Engineer: The target is the bacterial Colicin-E5 Imm protein: MNTRVDRNKRYENFILFFELDGNSVMKLSSSAAIDVCKECTRREMYVWRIEGGIWHNPGFEARIDCIWDSCFNPKSNSNPSLEYNNRLAEEFVKEEMDSYDVFIVTIYKENLS

The starting nanobody, numbered sequentially along its chain, is: QVQLVESGGGLVQAGGSLRLSCAASRYTEAYPVMAWFRRAPGKEREFVAAINLFDDSTYYADSVKGRFTISRDHAKNTVSLQMNSLRPEDTAVYYCAISYSTSLSPDPAVYRYWGQGTRVTVSA

This is the structural model for those sequences.
């Protein structure tokens, strides 16, 4: 079954991020973004970037002061553990959710590099 | 949530030196970029320098290259701005700021949290 992310929707259900291939495109509520970060650890997926902003229902106003980048470097021997990295991503969303209400999560994928 | 505290400002004669420091309340490993900006009376904030805390790369405004050095003290978890060969036009309130992005940007809009500032006065 092929499904596509609705670009005019803020998703509340984190499971749809994985079912609809939401990587780098799906607009998530703060609670859904937190749960995506937690589920990424269970699935052994590395959260790479989070972009936050304001949701206008519809419409994503990106806020360039609300971008979180992983320090993971695939060429480095001293990267943080996947669990630690994804916890930092989760804590970023928790810190920012009082100010911003929509998040886009990007997962690192070796096959795409 | 994150609080930044600048220190080291003061009065100095032209040609002199000062060292500014910036400490963050929850600093450690979560904040990849720290930057210094300044605001002179009657002017907008001006980028001074930035450092990436993951790889120690730096970026400087043209007006301060060769005179100012931004650096990190890993032991104290602070970022410093060494200002040498000071000129009267360096007179300003100096602010530190942080971003969760790894980009070394001169655009103040990129920076999420800001300090209260420390005054630097350079007399002729």
């Amino acid at each position: 079954m092929n499904t596509r992310v609705d670009r005019n929707k803020r998703y509340e259900n984190f499971i749809l991020f994985f079912e609809l291939d939401g990587n780098s495109v799906m607009k998530l509520s703060s609670s859904a973004a937190i749960d995506v970060c937690k589920e990424c650890t269970r699935r052994e997926m590395y959260v790479w970037r989070i972009e936050g902003g304001i949701w206008h229902n519809p419409g994503f106003e990106a806020r360039i002061d609300c971008i979180w980048d992983s320090c993971f470097n695939p060429k480095s021997n001293s990267n943080p553990s996947l669990e630690y990295n994804n916890r930092l991503a989760e804590e970023f969303v928790k810190e920012e959710m009082d100010s911003y209400d929509v998040f886009i999560v990007t997962i690192y994928k070796e096959n795409l590099s | 949530q994150v609080q930044l505290v600048e220190s080291g400002g003061g009065l100095v004669q032209a040609g002199g030196s000062l060292r500014l420091s910036c400490a963050a309340s929850r600093y450690t490993e979560a904040y990849p970029v720290m930057a210094w900006f300044r605001r002179a009376p009657g002017k907008e904030r001006e980028f001074v320098a930035a450092i990436n805390l993951f790889d120690d790369s730096t970026y400087y405004a043209d007006s301060v290259k060769g005179r100012f050095t931004i650096s990190r003290d890993h032991a104290k978890n602070t970022v410093s701005l060494q200002m040498n060969s000071l000129r009267p036009e360096d007179t300003a309130v100096y602010y530190c700021a942080i971003s969760y992005s790894t980009s070394l940007s001169p655009d103040p809009a990129v920076y999420r949290y800001w300090g209260q500032g420390t005054r630097v006065t350079v007399s002729a």

Analyst: All structures and outcomes here are computed predictions, not laboratory measurements.

Engineer: What happens with T102N, V110N and R112H in the binder's CDR3?

Analyst: Originally, T102 hydrogen-bonds to target D69, V110 rests on target I64, and R112 contacts target D65, E96 and S99, forming a salt bridge with E96. Predicted binding is far weaker after the replacements. No reliable pose emerges, so the cause is unclear, and the start remains the incumbent.

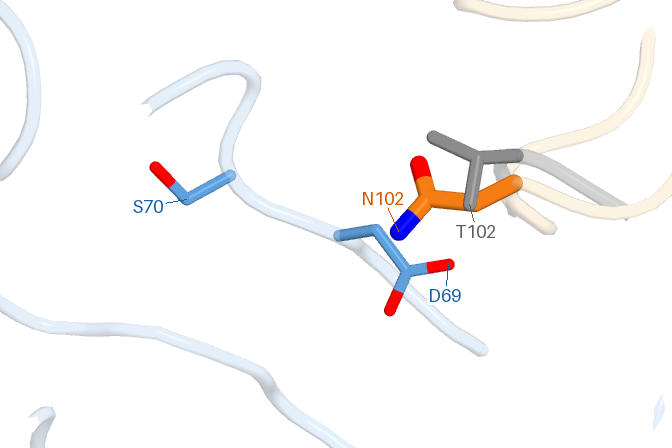
T102N is overlaid on the earlier pose near target D69 and S70, with the old side chain gray, the new one orange and target residues blue. Only one of the repeated predictions is pictured each time, with dashes for its possible hydrogen bonds; the text goes by what most predictions agree on, which may be fewer bonds.

Engineer: How about A30I with Y113R?

Analyst: A30 has no steady contact, while Y113 hydrogen-bonds to target E95 and E96. The modelled interface improves, and both replacements are kept. I30 lies against the target's helical L88, E91 and E95, and R113 forms salt bridges with target E95 and E96. Added packing and complementary charge may both contribute.

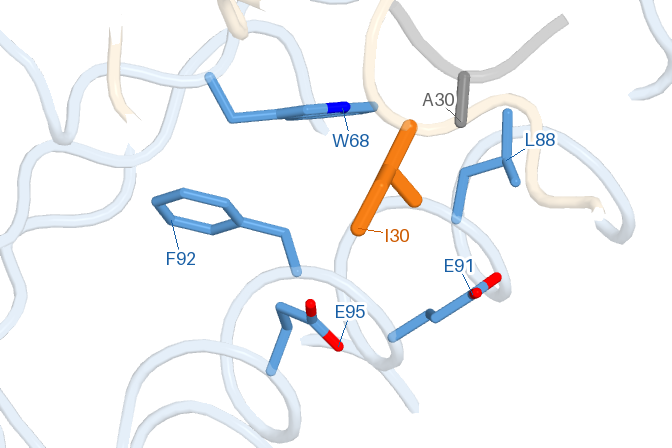
A30I is shown with target W68, L88, E91, F92 and E95.

Engineer: The next step combines E29P, F54Y and S101R.

Analyst: E29 contacts target Y84 and L88, F54 now lacks a steady partner, and S101 grazes target I67. The modelled interaction gets stronger, making this the incumbent. P29 retains target L88, Y54 meets target C71, and R101 lies along target I67 and salt-bridges to D69. That pairing may outweigh repulsion from nearby target R49, though no replacement is isolated.

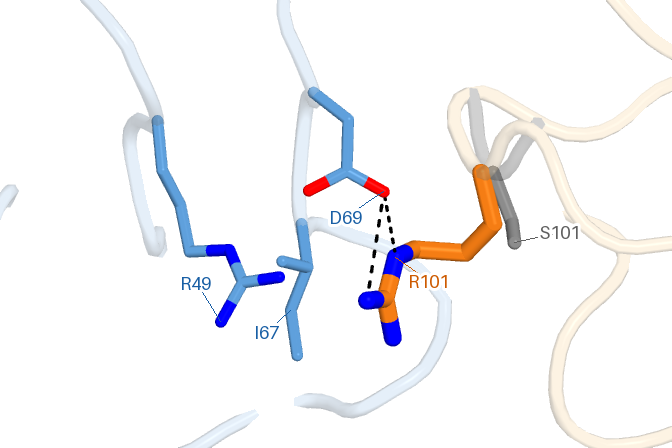
S101R appears beside target R49, I67 and D69.

Engineer: What do T102D and Y111I do?

Analyst: T102 only brushes target D69, S70 and C71, as Y111 does target D65. The pair is predicted to diminish binding and is dropped. D102 has no steady contact, I111 stays marginal, and binder Y54 and Y100 lose packing against target C71 and W68, respectively. An acid near target D69 may be repelled.

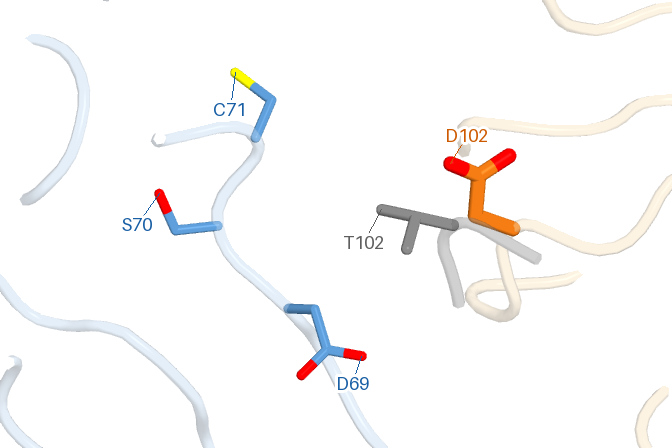
T102D is drawn with target D69, S70 and C71.

Engineer: And I30F together with R112N?

Analyst: I30 sits against target L88, E91 and E95, while R112 salt-bridges to target E96 and contacts the target's D65, S99 and Y100. This step is computed to be strongly unfavorable, so the incumbent stays. There is no dependable pose to interpret, although asparagine lacks the charge for that salt bridge.

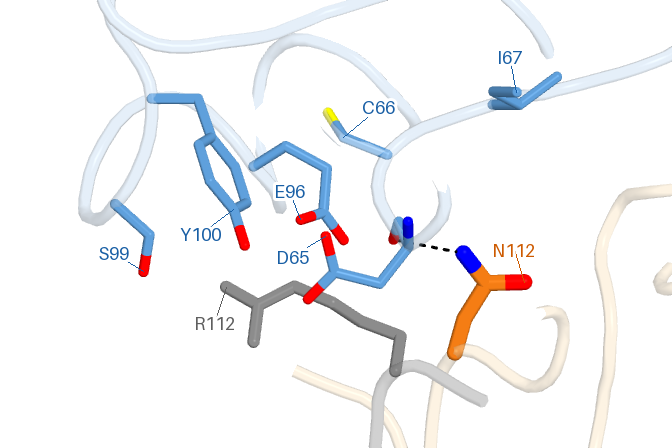
R112N is shown with target D65, C66, I67, E96, S99 and Y100.

Engineer: What about R101F alone?

Analyst: R101 lies against target I67 and pairs with target D69, near target R49. With phenylalanine, predicted binding is much weaker, so arginine stays. F101 merely skims target I67, and binder Y54 loses target C71. The salt bridge and packing seem worth more than relief from the neighboring positive charge.

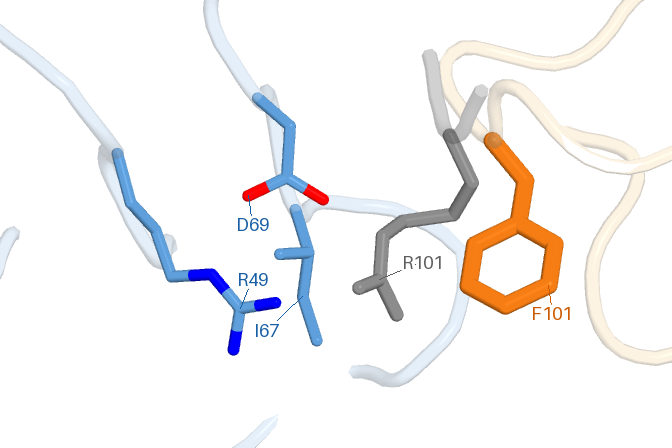
R101F appears with target R49, I67 and D69.

Engineer: Suppose I30F comes with T102S instead.

Analyst: I30 contacts target L88, E91 and E95, and T102 lightly touches target D69 through C71. The modelled interaction gets weaker, and neither is kept. Yet F30 adds target F92 and W68, and S102 hydrogen-bonds to target D69. Binder Y31 loses its hydrogen bond to target E95, but the contacts don't clearly explain the result.

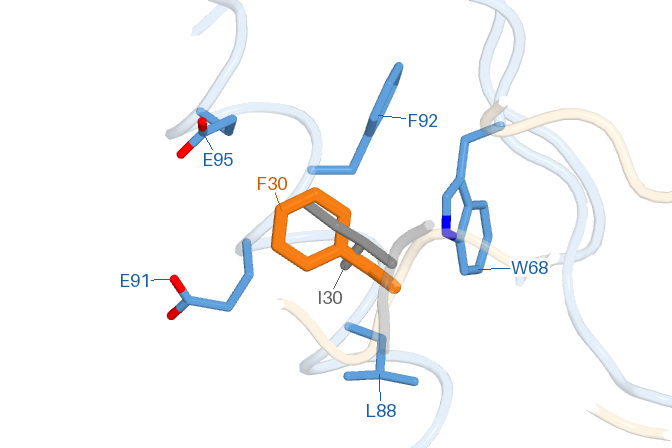
I30F is drawn among target W68, L88, E91, F92 and E95.

Engineer: How do I30V, Y100K and V110F fare?

Analyst: I30 leans on the target helix, binder Y100 nestles against target W68, F92 and E96, and V110 touches target I64. The modelled interface deteriorates sharply, leaving the incumbent in place. No trustworthy pose results. Putting lysine beside the target's aromatic rings may be costly, but any of the three could be responsible.

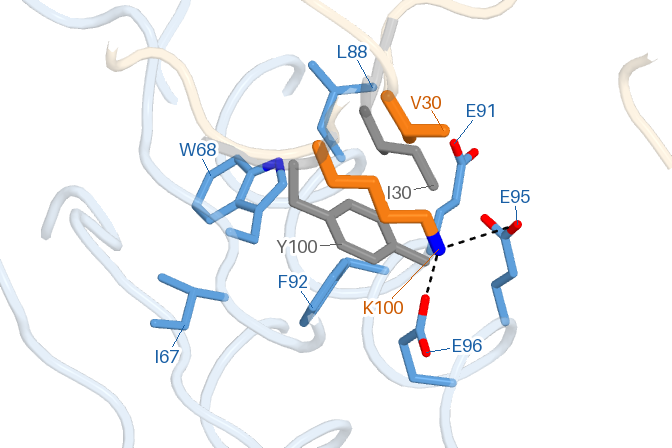
Y100K and I30V are shown with target I67, W68, L88, E91, F92, E95 and E96.

Engineer: What does P32R do in CDR1?

Analyst: P32 scarcely reaches target C71. The replacement is predicted to boost binding greatly and joins the incumbent. R32 lies against target W68 and C71 and hydrogen-bonds to the backbone of target D69. Binder I30 gains target W68 and F92, and binder Y54 bonds to target S78's backbone. Arginine's length and hydrogen-bond donors probably bridge a gap that proline cannot.

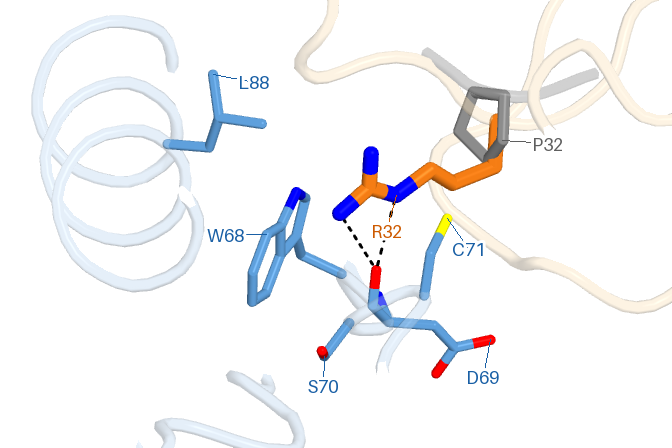
P32R appears with target W68, D69, S70, C71 and L88.

Engineer: Then consider Y31R, Y54W and R101L.

Analyst: Y31 grazes target E95, Y54 contacts target C71 and S78, and R101 salt-bridges to target D69. Predicted binding is far weaker, so all three are discarded. R31 pairs with target E95 and W54 covers target C71 and P80, but L101 keeps only target I67. As with R101F, losing target D69 is a plausible cause.

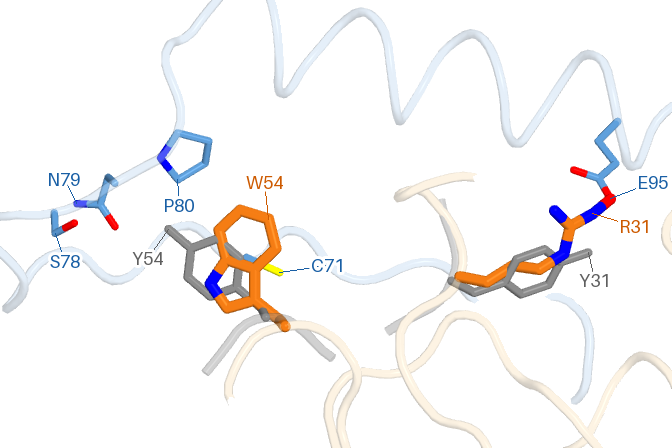
Y54W and Y31R are drawn with target C71, S78, N79, P80 and E95.

Engineer: And T28N by itself?

Analyst: T28 hydrogen-bonds to target E91. The modelled interaction is essentially unchanged, and threonine stays. N28 only brushes target L88 and E91, while binder R112 gains a hydrogen bond to target S99. The lost bond appears minor or easily offset.

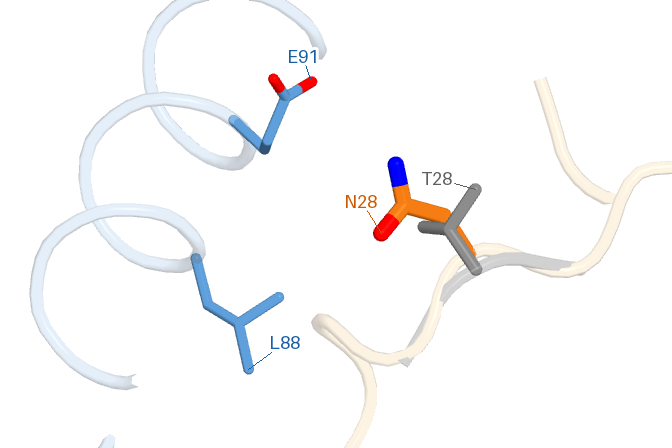
T28N is shown beside target L88 and E91.

Engineer: What comes of Y100L, D107G and R113K?

Analyst: Binder Y100 contacts target W68, F92 and E96 and bonds backbone to backbone with target D69. D107 has no steady partner, and R113 salt-bridges to target E96. The combination is computed to be highly unfavorable and is set aside. L100 retains only target F92, while G107 and K113 make no lasting contact. Lost packing and lost charge pairing may both matter.

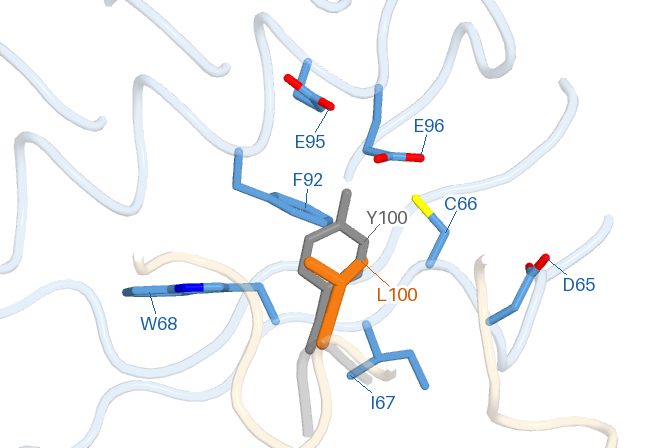
Y100L appears with target D65, C66, I67, W68, F92, E95 and E96.

Engineer: How about Y100F with A109K?

Analyst: Besides its packing, binder Y100 hydrogen-bonds to target E96, and A109 rests on target I64. Predicted binding stays about level, so the incumbent holds. F100 preserves the packing and backbone bond but not the bond to target E96, and K109 skims target I64 and D65. The tyrosine hydroxyl looks dispensable.

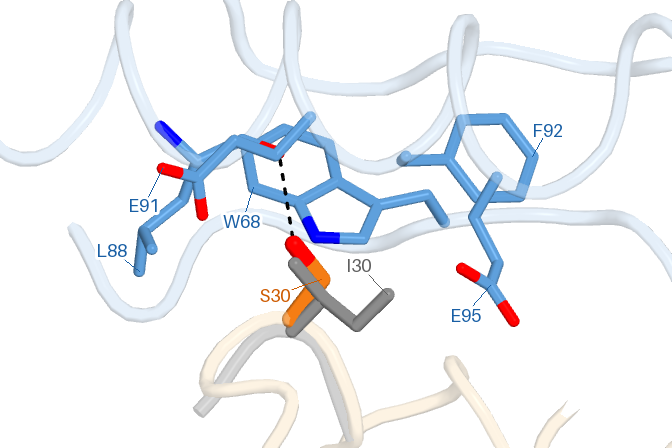
I30S is shown with target W68, L88, E91, F92 and E95.

Engineer: That step actually follows another, I30S, made on the same incumbent. How does I30S fare?

Analyst: I30 contacts target L88, E91, F92 and E95, and its backbone bonds to target W68. The modelled interface deteriorates, so isoleucine stays. S30 keeps target W68 and F92 and bonds to target L88's backbone, but gives up the other packing. A small polar group apparently cannot replace that nonpolar bulk, and the incumbent passes unchanged into the Y100F step.

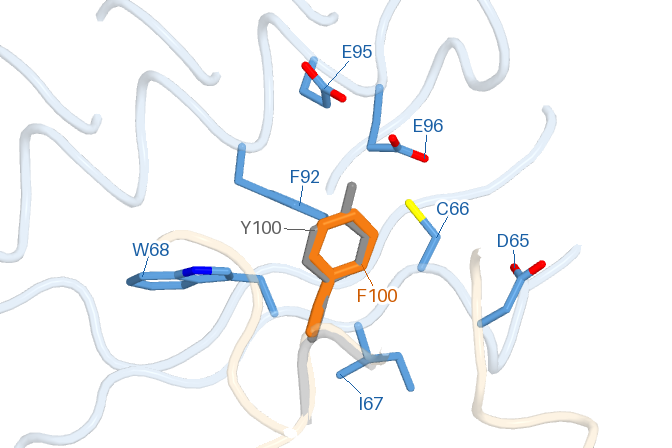
Y100F is drawn with target D65, C66, I67, W68, F92, E95 and E96.

Engineer: What happens with Y100S and R113Y?

Analyst: Binder Y100 sits against target W68, F92 and E96, and R113 pairs with target E96. The modelled interaction gets weaker, and neither is adopted. S100 still contacts target W68, F92 and the D69 backbone, while Y113 offers target E96 only a hydrogen bond. Losing the ring or the charge could explain it.

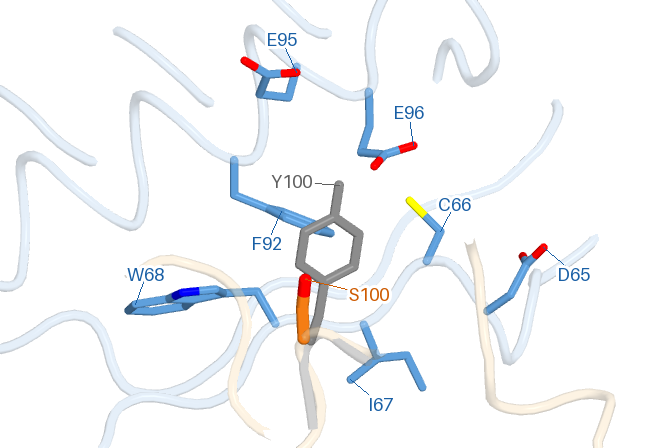
Y100S is shown with target D65, C66, I67, W68, F92, E95 and E96.

Engineer: What about Y31K alone?

Analyst: Y31 makes only glancing contact with target E95. Lysine is predicted to diminish binding, so tyrosine remains. K31 finds no steady partner, and binder R101 loses its packing and salt bridge with target D69. The cost may therefore be indirect.

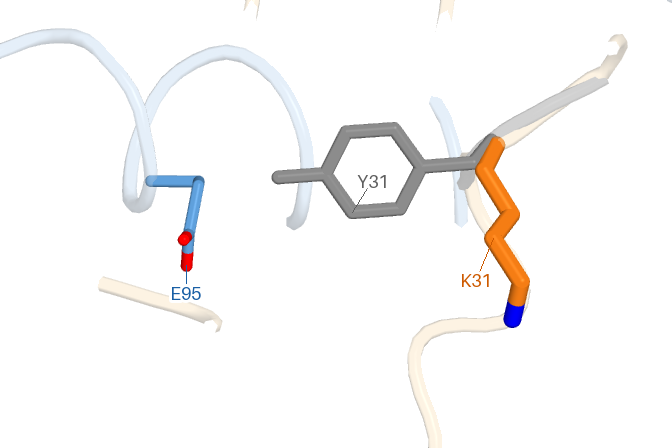
Y31K appears beside target E95.

Engineer: And I30T, R32Q and R101Y together?

Analyst: I30 lies on the target helix, R32 contacts target W68, D69 and C71, and R101 pairs with target D69. Predicted binding is much weaker, and the incumbent stands. T30 trades some packing for a hydrogen bond, Q32 keeps only its bond to target D69's backbone, and Y101 contacts target I64 and I67 with no salt bridge. These losses probably add up.

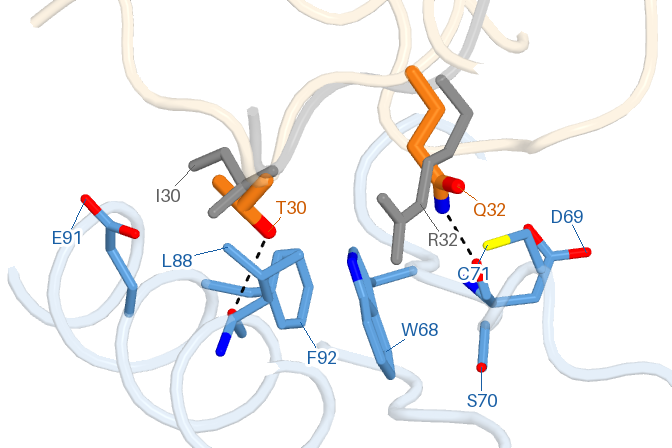
I30T and R32Q are drawn with target W68, D69, S70, C71, L88, E91 and F92.

Engineer: Which design is best overall?

Analyst: It carries E29P, A30I, P32R, F54Y, S101R and Y113R, and its predicted binding is far stronger than the start's, with a confidently modelled interface: QVQLVESGGGLVQAGGSLRLSCAASRYTPIYRVMAWFRRAPGKEREFVAAINLYDDSTYYADSVKGRFTISRDHAKNTVSLQMNSLRPEDTAVYYCAISYRTSLSPDPAVYRRWGQGTRVTVSA

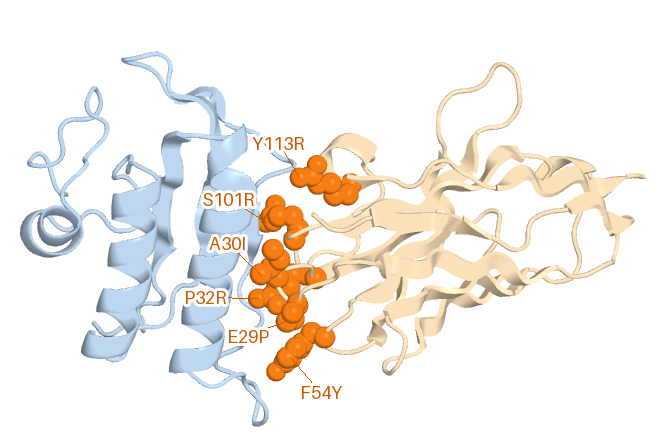
The whole final complex shows the target in pale blue and the binder in pale orange, with side chains that differ from the start as orange spheres.

Engineer: What does this target want from a binder?

Analyst: The predictions favor arginine at binder position 32, reaching target W68, C71 and the D69 backbone, arginine at 101 pairing with target D69, and isoleucine at 30 against the target helix. Single replacements support each, along with keeping tyrosine at 31. Less directly, they favor an aromatic ring at binder 100 against target W68 and F92, and arginines at 112 and 113 facing target E96. Binder P29 and Y54 add contacts, but their separate value is unknown.

They disfavor serine at binder 30, uncharged residues at 101 and, more tentatively, phenylalanine at 30 or an acid at 102. Despite the target's acidic surface, added positive charge seems to help only where the side chain reaches a partner.